Researcher: The target is an SH3 domain-containing protein from Betaproteobacteria.

Target sequence: MKSRVFNFCHWLVPVATALSVTSGAAHADFRQTSADATIAFEGPSAKATRQYLYSRGTPVEVVVQIEGWLKVRDAMGALSWVEKKALTDRTNVQIKSPTADALATPDAASAIVFRAESGVLLTLVTPQPPNAGAWAQVRHRDGQVGFVRMDALFGL

Starting minibinder: MKLLKSAGPVKFDEEETFSYATKDNFIIGIKIDKGFVFIIKDEDGERIAVLDDDDDSIEPVKLDDLDEETKKKVIEAVEEAKEEAEE

Backbone model:
Amino acid sequence: MKSRVFNFCHWLVPVATALSVTSGAAHADFRQTSADATIAFEGPSAKATRQYLYSRGTPVEVVVQIEGWLKVRDAMGALSWVEKKALTDRTNVQIKSPTADALATPDAASAIVFRAESGVLLTLVTPQPPNAGAWAQVRHRDGQVGFVRMDALFGL
Amino acid sequence: MKLLKSAGPVKFDEEETFSYATKDNFIIGIKIDKGFVFIIKDEDGERIAVLDDDDDSIEPVKLDDLDEETKKKVIEAVEEAKEEAEE
């Protein structure tokens, strides 16, 4: 019907279409759920099949962005759609390994402060520089603080 | 030494009651006529919220505000989830 209208943008569109969020820093775009419970859907519609329920503060990686909706990946690698308004700035990380130890210092020989199973949410206390070592300092909601291996964490 | 546990993400079941629980952290979803009742426990305490299928909002409610059939289902689901978590 109106095929002529789309022609005037053809020489600029490829760059805009390739706007996958690419920066020189190679960091993933992490956010977290803000409500007590957040529904994730099979597609970017409130009428789509509901797939998951996430508790408050669950970090997710944004992989696709459209108006009002985000396709996200969770700590277990599952993909789903959430409303953009359901997410806020990431302050948590999540244990993705079967278990993880939080140590008193960033040293594998130091004492264990607590252990956590997969799925446990922790507040990131001190962001580590990408090249500073393999440890992140985290706090559990019960007040305990420790250092956890970065490779056990989702949301960094 | 303390082992921390999590409710984790819960797979949604549109047709049935579903739950994921530890005794200290849980999310339970109970199917009702026009949506779901969620029971959520985390560091902020235990709360009940209702999902209305018509607008997909999740709004907090008090246990006493639920009809008696739903209230009974909530009490039973919480008891069952806590028993499973104590294994």

All structures and binding outcomes here are computed, not measured.

The first trial changes binder aspartate 53 to valine. What happens?

Modeller: Predicted affinity falls. Asp53 sits in a loop and forms a salt bridge with target Arg50. The valine variant has no reliable pose, so the cause could be either the missing charge or the branched, nonpolar replacement. The starting design remains the current lead.

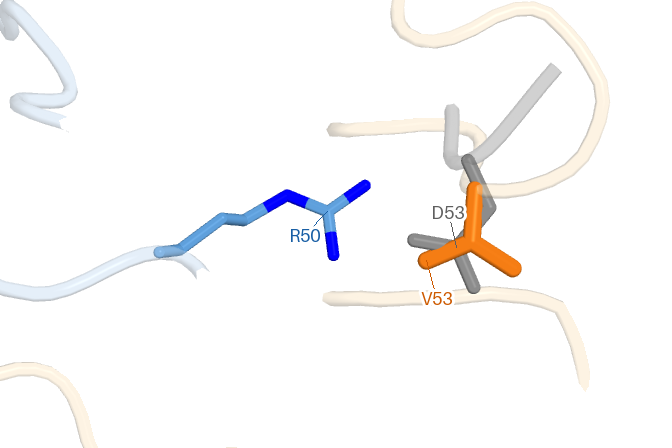
Binder aspartate 53 to valine beside target Arg50, with the old side chain gray, the new one orange and the target blue. In every panel, a dashed line is a polar contact in that particular model; some don't hold up in repeat predictions, and the text doesn't count them.

Researcher: What about binder isoleucine 27 to valine?

Modeller: That is inferior by the score and is dropped. Ile27, on the second strand, rests against target Leu53 and Ser55. Valine is a carbon smaller and may fill that space less well, though the variant cannot be placed with confidence.

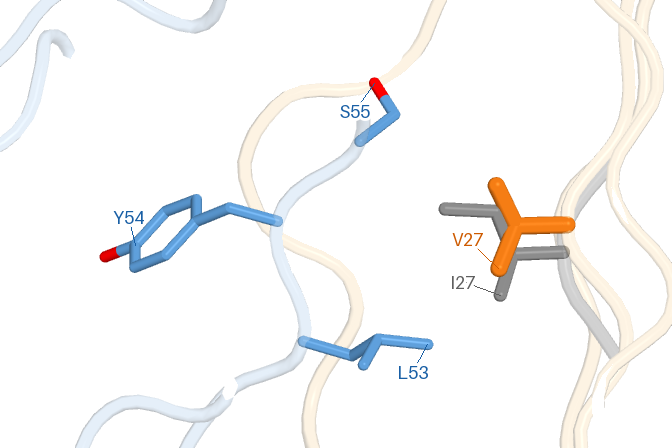
Binder isoleucine 27 to valine, with target Leu53, Tyr54 and Ser55.

Researcher: And binder lysine 2 to glutamate, leucine 4 to isoleucine and asparagine 25 to glutamine together?

Modeller: A predicted loss, so none is kept. Binder Lys2 pairs with target Asp142, which glutamate could repel. Binder Leu4 lies against target Phe114, Ala116, Val120 and His140, while binder Asn25 has no steady partner. The new pose is uncertain, and no single mutation can be blamed.

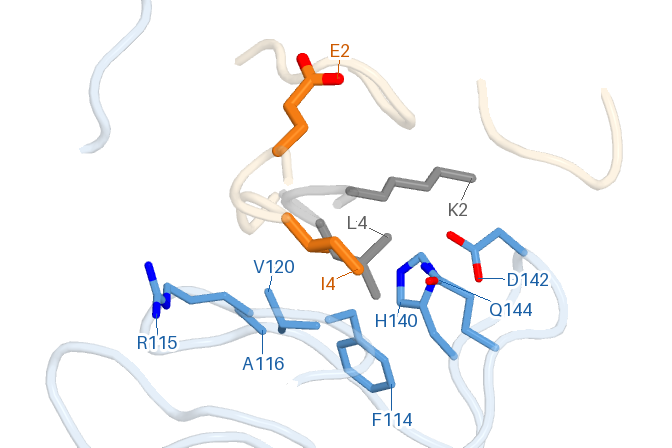
Binder lysine 2 to glutamate and leucine 4 to isoleucine, near target Phe114, Arg115, Val120, His140 and Asp142.

Researcher: How does binder serine 6 to asparagine fare?

Modeller: Predicted affinity rises, and this becomes the current lead. In this loop, both residues hydrogen-bond to the backbone of target Gly119 and touch Gly119 and Val120, so the contacts do not explain the gain.

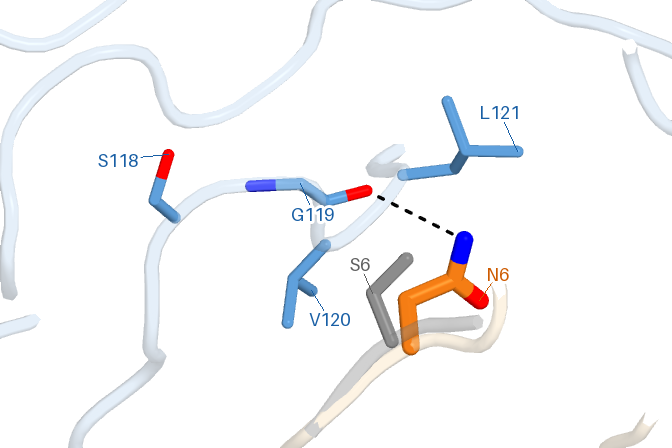
Binder serine 6 to asparagine, with target Ser118, Gly119, Val120 and Leu121.

Researcher: What does binder phenylalanine 12 to tryptophan do?

Modeller: It is predicted to destabilize the complex greatly and is set aside. Phe12 nestles among target Ile39, Arg50, Gln51 and Tyr52, with a backbone hydrogen bond to Gln51. The larger ring may not fit as this loop presents it, but there is no dependable pose to confirm that.

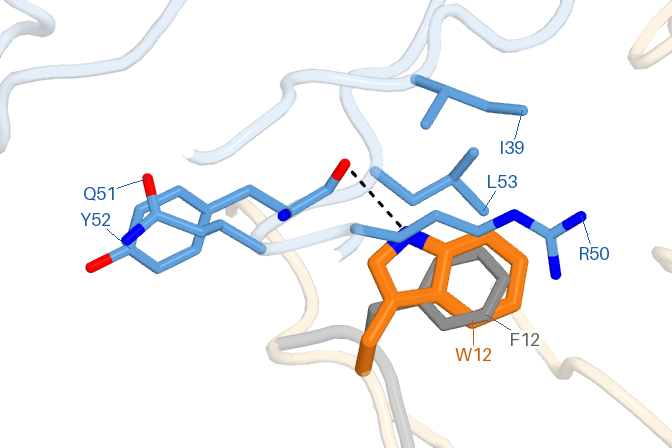
Binder phenylalanine 12 to tryptophan, with target Ile39, Arg50, Gln51, Tyr52 and Leu53.

Researcher: What of binder methionine 1 to tryptophan, leucine 3 to arginine and alanine 7 to leucine?

Modeller: That design is expected to be a much weaker binder, so the current lead stands. Binder Met1 touches target Ile112 and Arg115, binder Leu3 lies along target Arg115, Ala116 and Glu117, and binder Ala7 has no consistent contact. Added bulk or charge may upset this packing, but the pose is unresolved and the mutations cannot be separated.

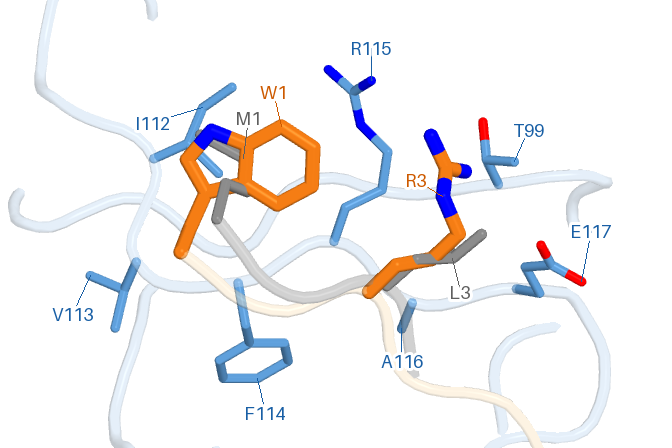
Binder methionine 1 to tryptophan and leucine 3 to arginine, near target Ile112, Arg115, Ala116 and Glu117.

Researcher: And binder aspartate 53 to serine?

Modeller: Predicted affinity is essentially unchanged, and aspartate stays. Serine gives up the salt bridge to target Arg50 without finding another partner. That suggests the bridge is dispensable, and that valine suffers from its shape or nonpolar character.

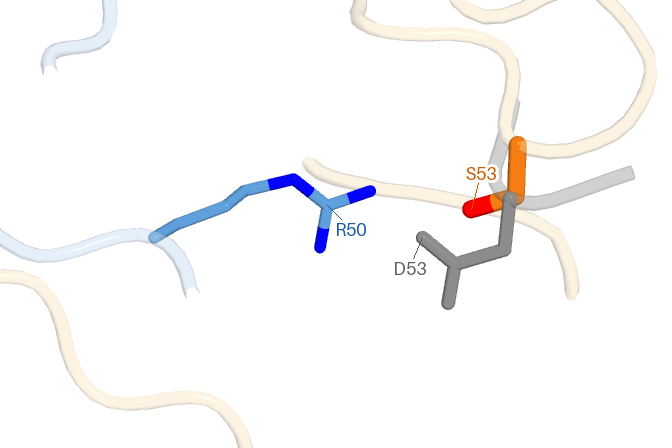
Binder aspartate 53 to serine, with target Arg50.

Researcher: What follows from binder isoleucine 27 to aspartate?

Modeller: A predicted loss, and isoleucine stays. Packing against target Leu53 gives way to glancing contact with target Ser55 and Arg141. Salt bridges from binder Lys2 to target Asp142 and binder Glu14 to target Arg50 also disappear. A short, charged side chain is probably a poor partner for leucine.

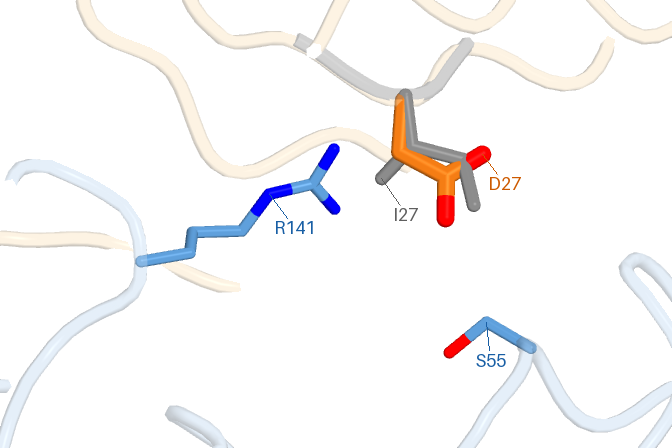
Binder isoleucine 27 to aspartate near target Ser55 and Arg141, with the old binder overlaid on the new pose.

Researcher: How about binder glutamate 14 to phenylalanine?

Modeller: Predicted affinity falls sharply, and the mutation is dropped. Glu14 reaches from a loop to form a salt bridge with target Arg50, which phenylalanine cannot do. This bridge may matter more than the one from binder Asp53, although without a trustworthy pose, the ring's bulk could equally be responsible.

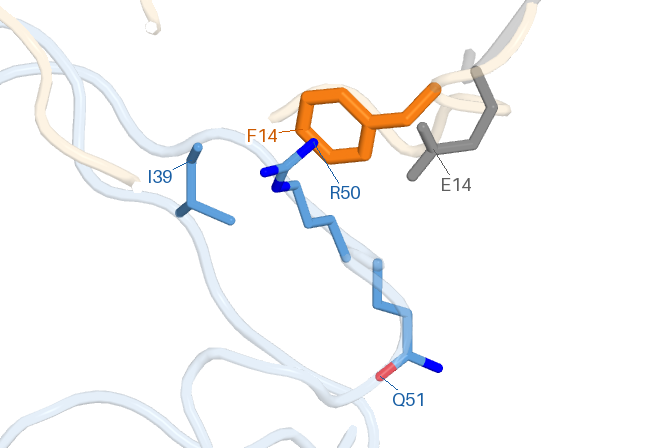
Binder glutamate 14 to phenylalanine, with target Ile39, Arg50 and Gln51.

Researcher: The next trial combines binder lysine 5 to proline, alanine 7 to proline and phenylalanine 12 to tryptophan. What happens?

Modeller: It is far superior by the score, and all three enter the current lead. Binder Lys5 touches target Glu117, whereas Pro5 meets target Gly119. Binder position 7, previously unengaged, gains a backbone hydrogen bond to target Ser55. Binder Trp12 keeps the contacts with target Ile39, Arg50 and Gln51 and trades Tyr52 for Leu53. Elsewhere, binder Leu3 gains target Phe114 and Val120, while binder Lys2 loses its bonds to target Arg115 and Asp142.

Tryptophan alone gives a large predicted loss, so context matters. The prolines may stiffen the loop into a shape that accommodates it, but their separate roles, and whether tryptophan itself helps, are unknown.

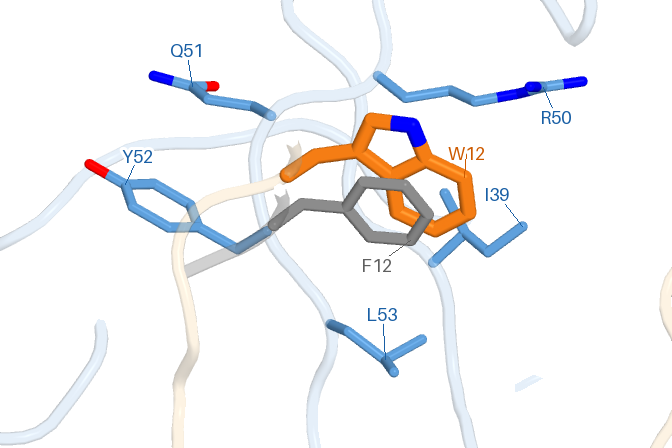
Binder phenylalanine 12 to tryptophan in the combined trial, with target Ile39, Arg50, Gln51, Tyr52 and Leu53.

Researcher: What does binder isoleucine 27 to valine do in this background?

Modeller: It brings a large predicted loss and is dropped again. Isoleucine sits against target Leu53 and Ser55, while valine only grazes them. Binder Val10 also loses its packing with Leu53, and binder Asn6 its hydrogen bond to target Thr58. Isoleucine's extra reach seems to help seat the surrounding interface.

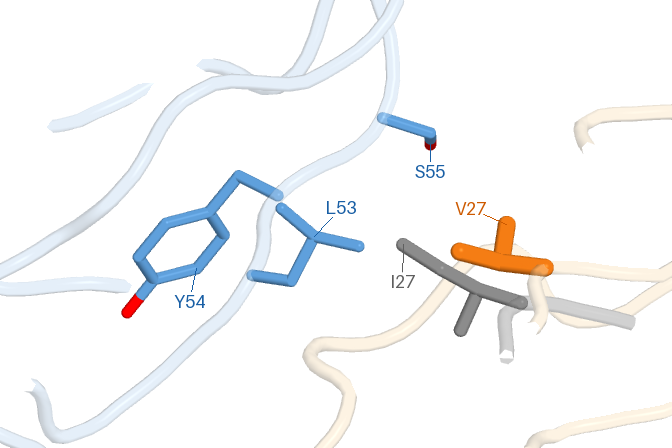
Binder isoleucine 27 to valine, beside target Leu53, Tyr54 and Ser55.

Researcher: And binder aspartate 53 to asparagine?

Modeller: The two are about level by the score, so aspartate remains. A hydrogen bond to target Arg50 replaces the salt bridge. Taken with serine and valine, this suggests that a small polar residue suffices, charged or not.

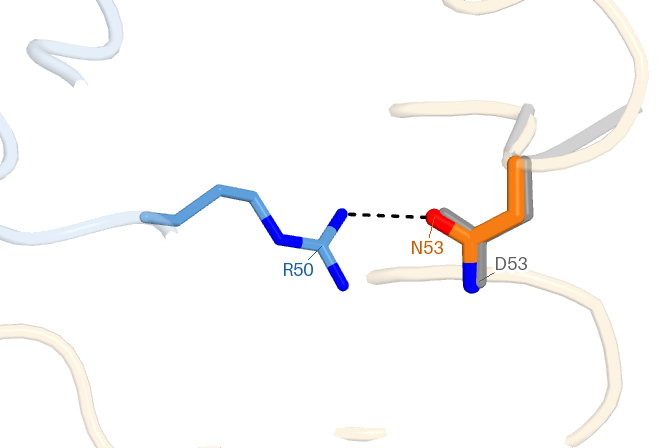
Binder aspartate 53 to asparagine, with target Arg50.

Researcher: What about binder threonine 22 to proline?

Modeller: It is predicted to stabilize the complex and joins the current lead. Neither residue steadily touches the target, so the effect is probably indirect, perhaps through a more rigid loop. Binder Met1 gains contact with target Asp142, and binder Ile27 with target Tyr54, while other contacts lapse, including the hydrogen bond from binder Glu43 to target His140.

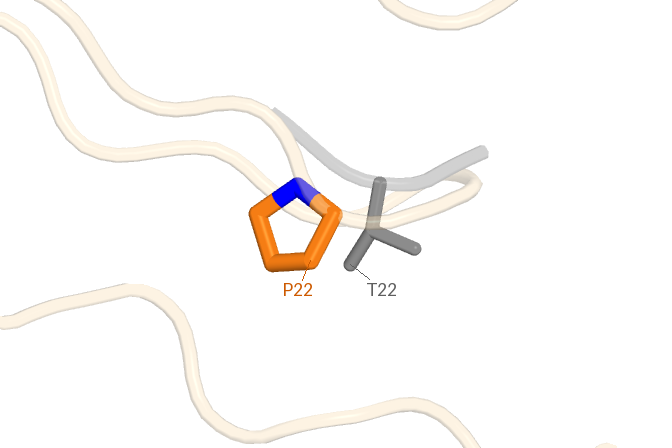
Binder threonine 22 to proline, with no target residue near enough to draw.

Researcher: How does binder asparagine 6 to leucine fare?

Modeller: Predicted affinity falls steeply, so asparagine is retained. In the current lead, Asn6 hydrogen-bonds to target Ser55 and Thr58. Leucine keeps the backbone bond to target Gly119 and touches Thr58 and Leu121, but those other hydrogen bonds vanish. The site appears to favor a polar side chain over greasy bulk.

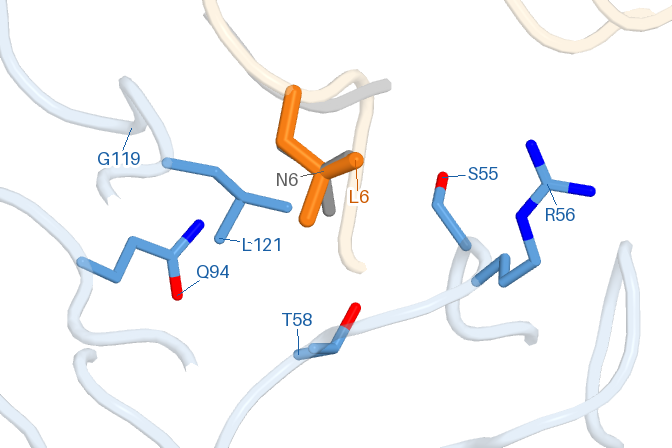
Binder asparagine 6 to leucine, near target Ser55, Thr58, Gly119 and Leu121.

Researcher: And binder proline 9 to tryptophan?

Modeller: Far inferior by the score, and not kept. Pro9 lies against target Tyr52 and Tyr54, and proline rings generally pair well with aromatic faces. Tryptophan keeps Tyr54 but exchanges Tyr52 for target Met76. Hydrogen bonds from binder Asn6 to target Thr58 and binder Pro7 to target Ser55 go too, suggesting a disturbed loop.

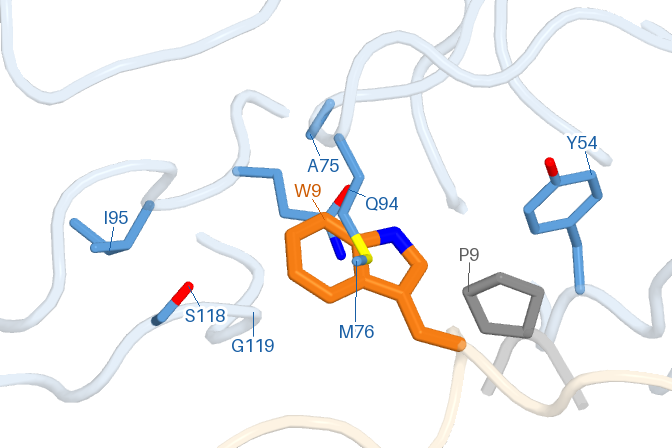
Binder proline 9 to tryptophan, near target Tyr54, Ala75, Met76 and Gln94.

Researcher: What comes of binder isoleucine 58 to arginine?

Modeller: It is expected to be a weaker binder, so isoleucine stays. Ile58, on the fifth strand, makes a nonpolar contact with target Ile39. Arginine loses it and puts a positive charge near target Arg50, which probably repels it.

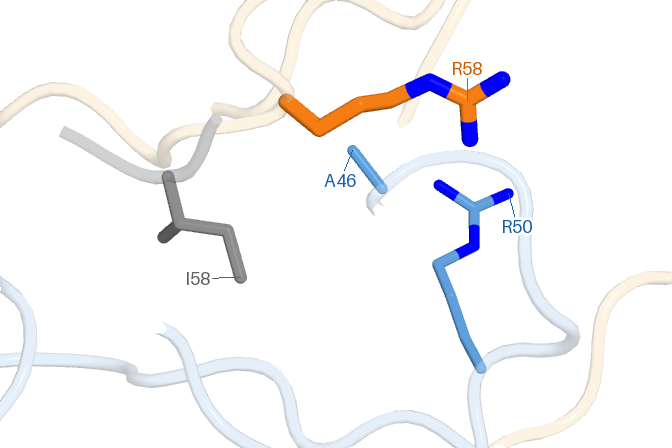
Binder isoleucine 58 to arginine near target Ala46 and Arg50, with the old binder overlaid on the new pose.

Researcher: What about binder proline 9 to aspartate?

Modeller: A large predicted loss, leaving the current lead in place. Aspartate holds neither target Tyr52 nor Tyr54, and the binder shifts, bringing its Asp42 near the like charge of target Asp36. Since both replacements fare badly, proline's compact ring and backbone restraint may each matter.

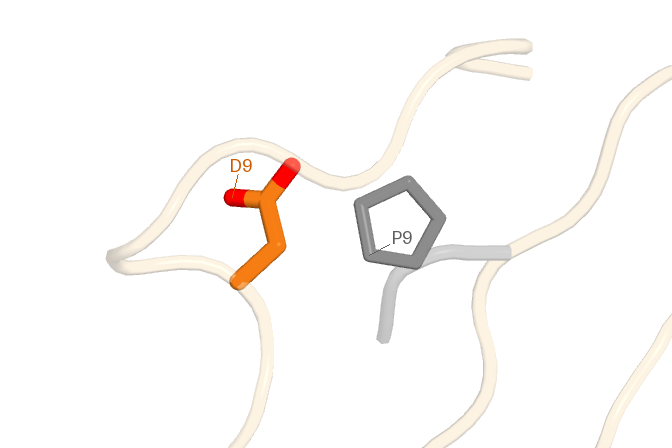
Binder proline 9 to aspartate, with the old binder overlaid on the new pose and no target residue near enough to draw.

Researcher: And binder valine 10 to leucine?

Modeller: It is predicted to destabilize the complex severely and is dropped. Val10, in a loop, pairs backbone to backbone with Leu53 on a target strand. Valine favors an extended backbone, which may support that pairing, but the leucine variant has no credible pose to check.

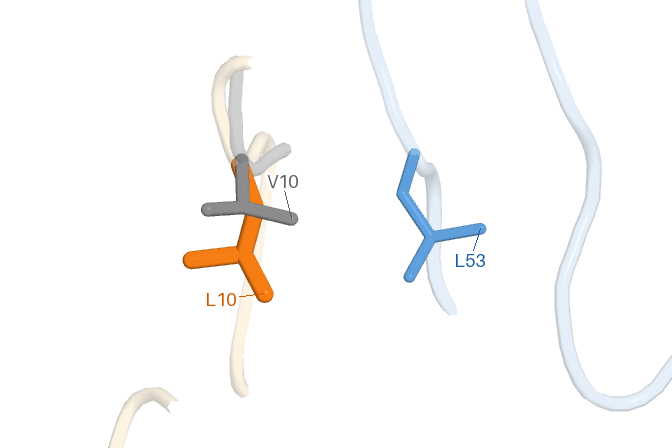
Binder valine 10 to leucine, with target Leu53.

Researcher: Which design is best overall?

Modeller: The one carrying lysine 5 to proline, serine 6 to asparagine, alanine 7 to proline, phenylalanine 12 to tryptophan and threonine 22 to proline. It is far superior to the start by the score, with a confidently predicted interface.

Final sequence: MKLLPNPGPVKWDEEETFSYAPKDNFIIGIKIDKGFVFIIKDEDGERIAVLDDDDDSIEPVKLDDLDEETKKKVIEAVEEAKEEAEE

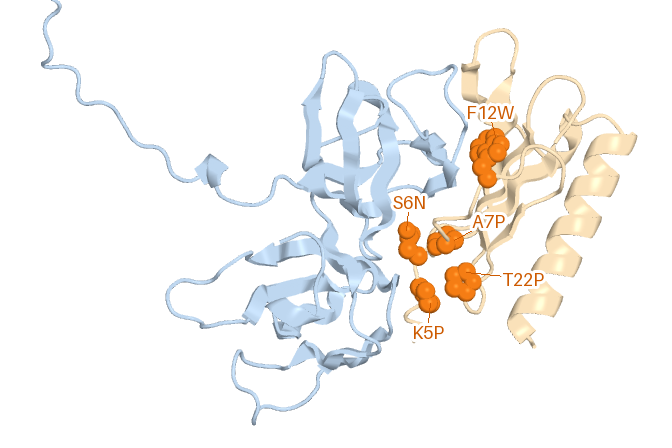
The final complex, with the target pale blue, the binder pale orange and side chains that differ from the start as orange spheres.

Researcher: What does this target want from a binder?

Modeller: The predictions favor a proline-rich binder loop running along the target's strands. That means Asn6 for hydrogen bonds to target Ser55 and Thr58, Pro9 against target Tyr52 and Tyr54, and Val10 pairing with the backbone of target Leu53. Binder Trp12 is favored only in the company of Pro5 and Pro7, and binder Pro22 seems to help without touching the target.

They also favor nonpolar packing from binder Ile27 onto target Leu53 and from binder Ile58 onto target Ile39. Near target Arg50, binder position 14 does best kept acidic, while a small polar residue appears enough at 53.

In the binder, the predictions argue against shortening or charging Ile27, replacing Pro9, and placing leucine at 6 or 10, phenylalanine at 14, valine at 53 or a positive charge at 58.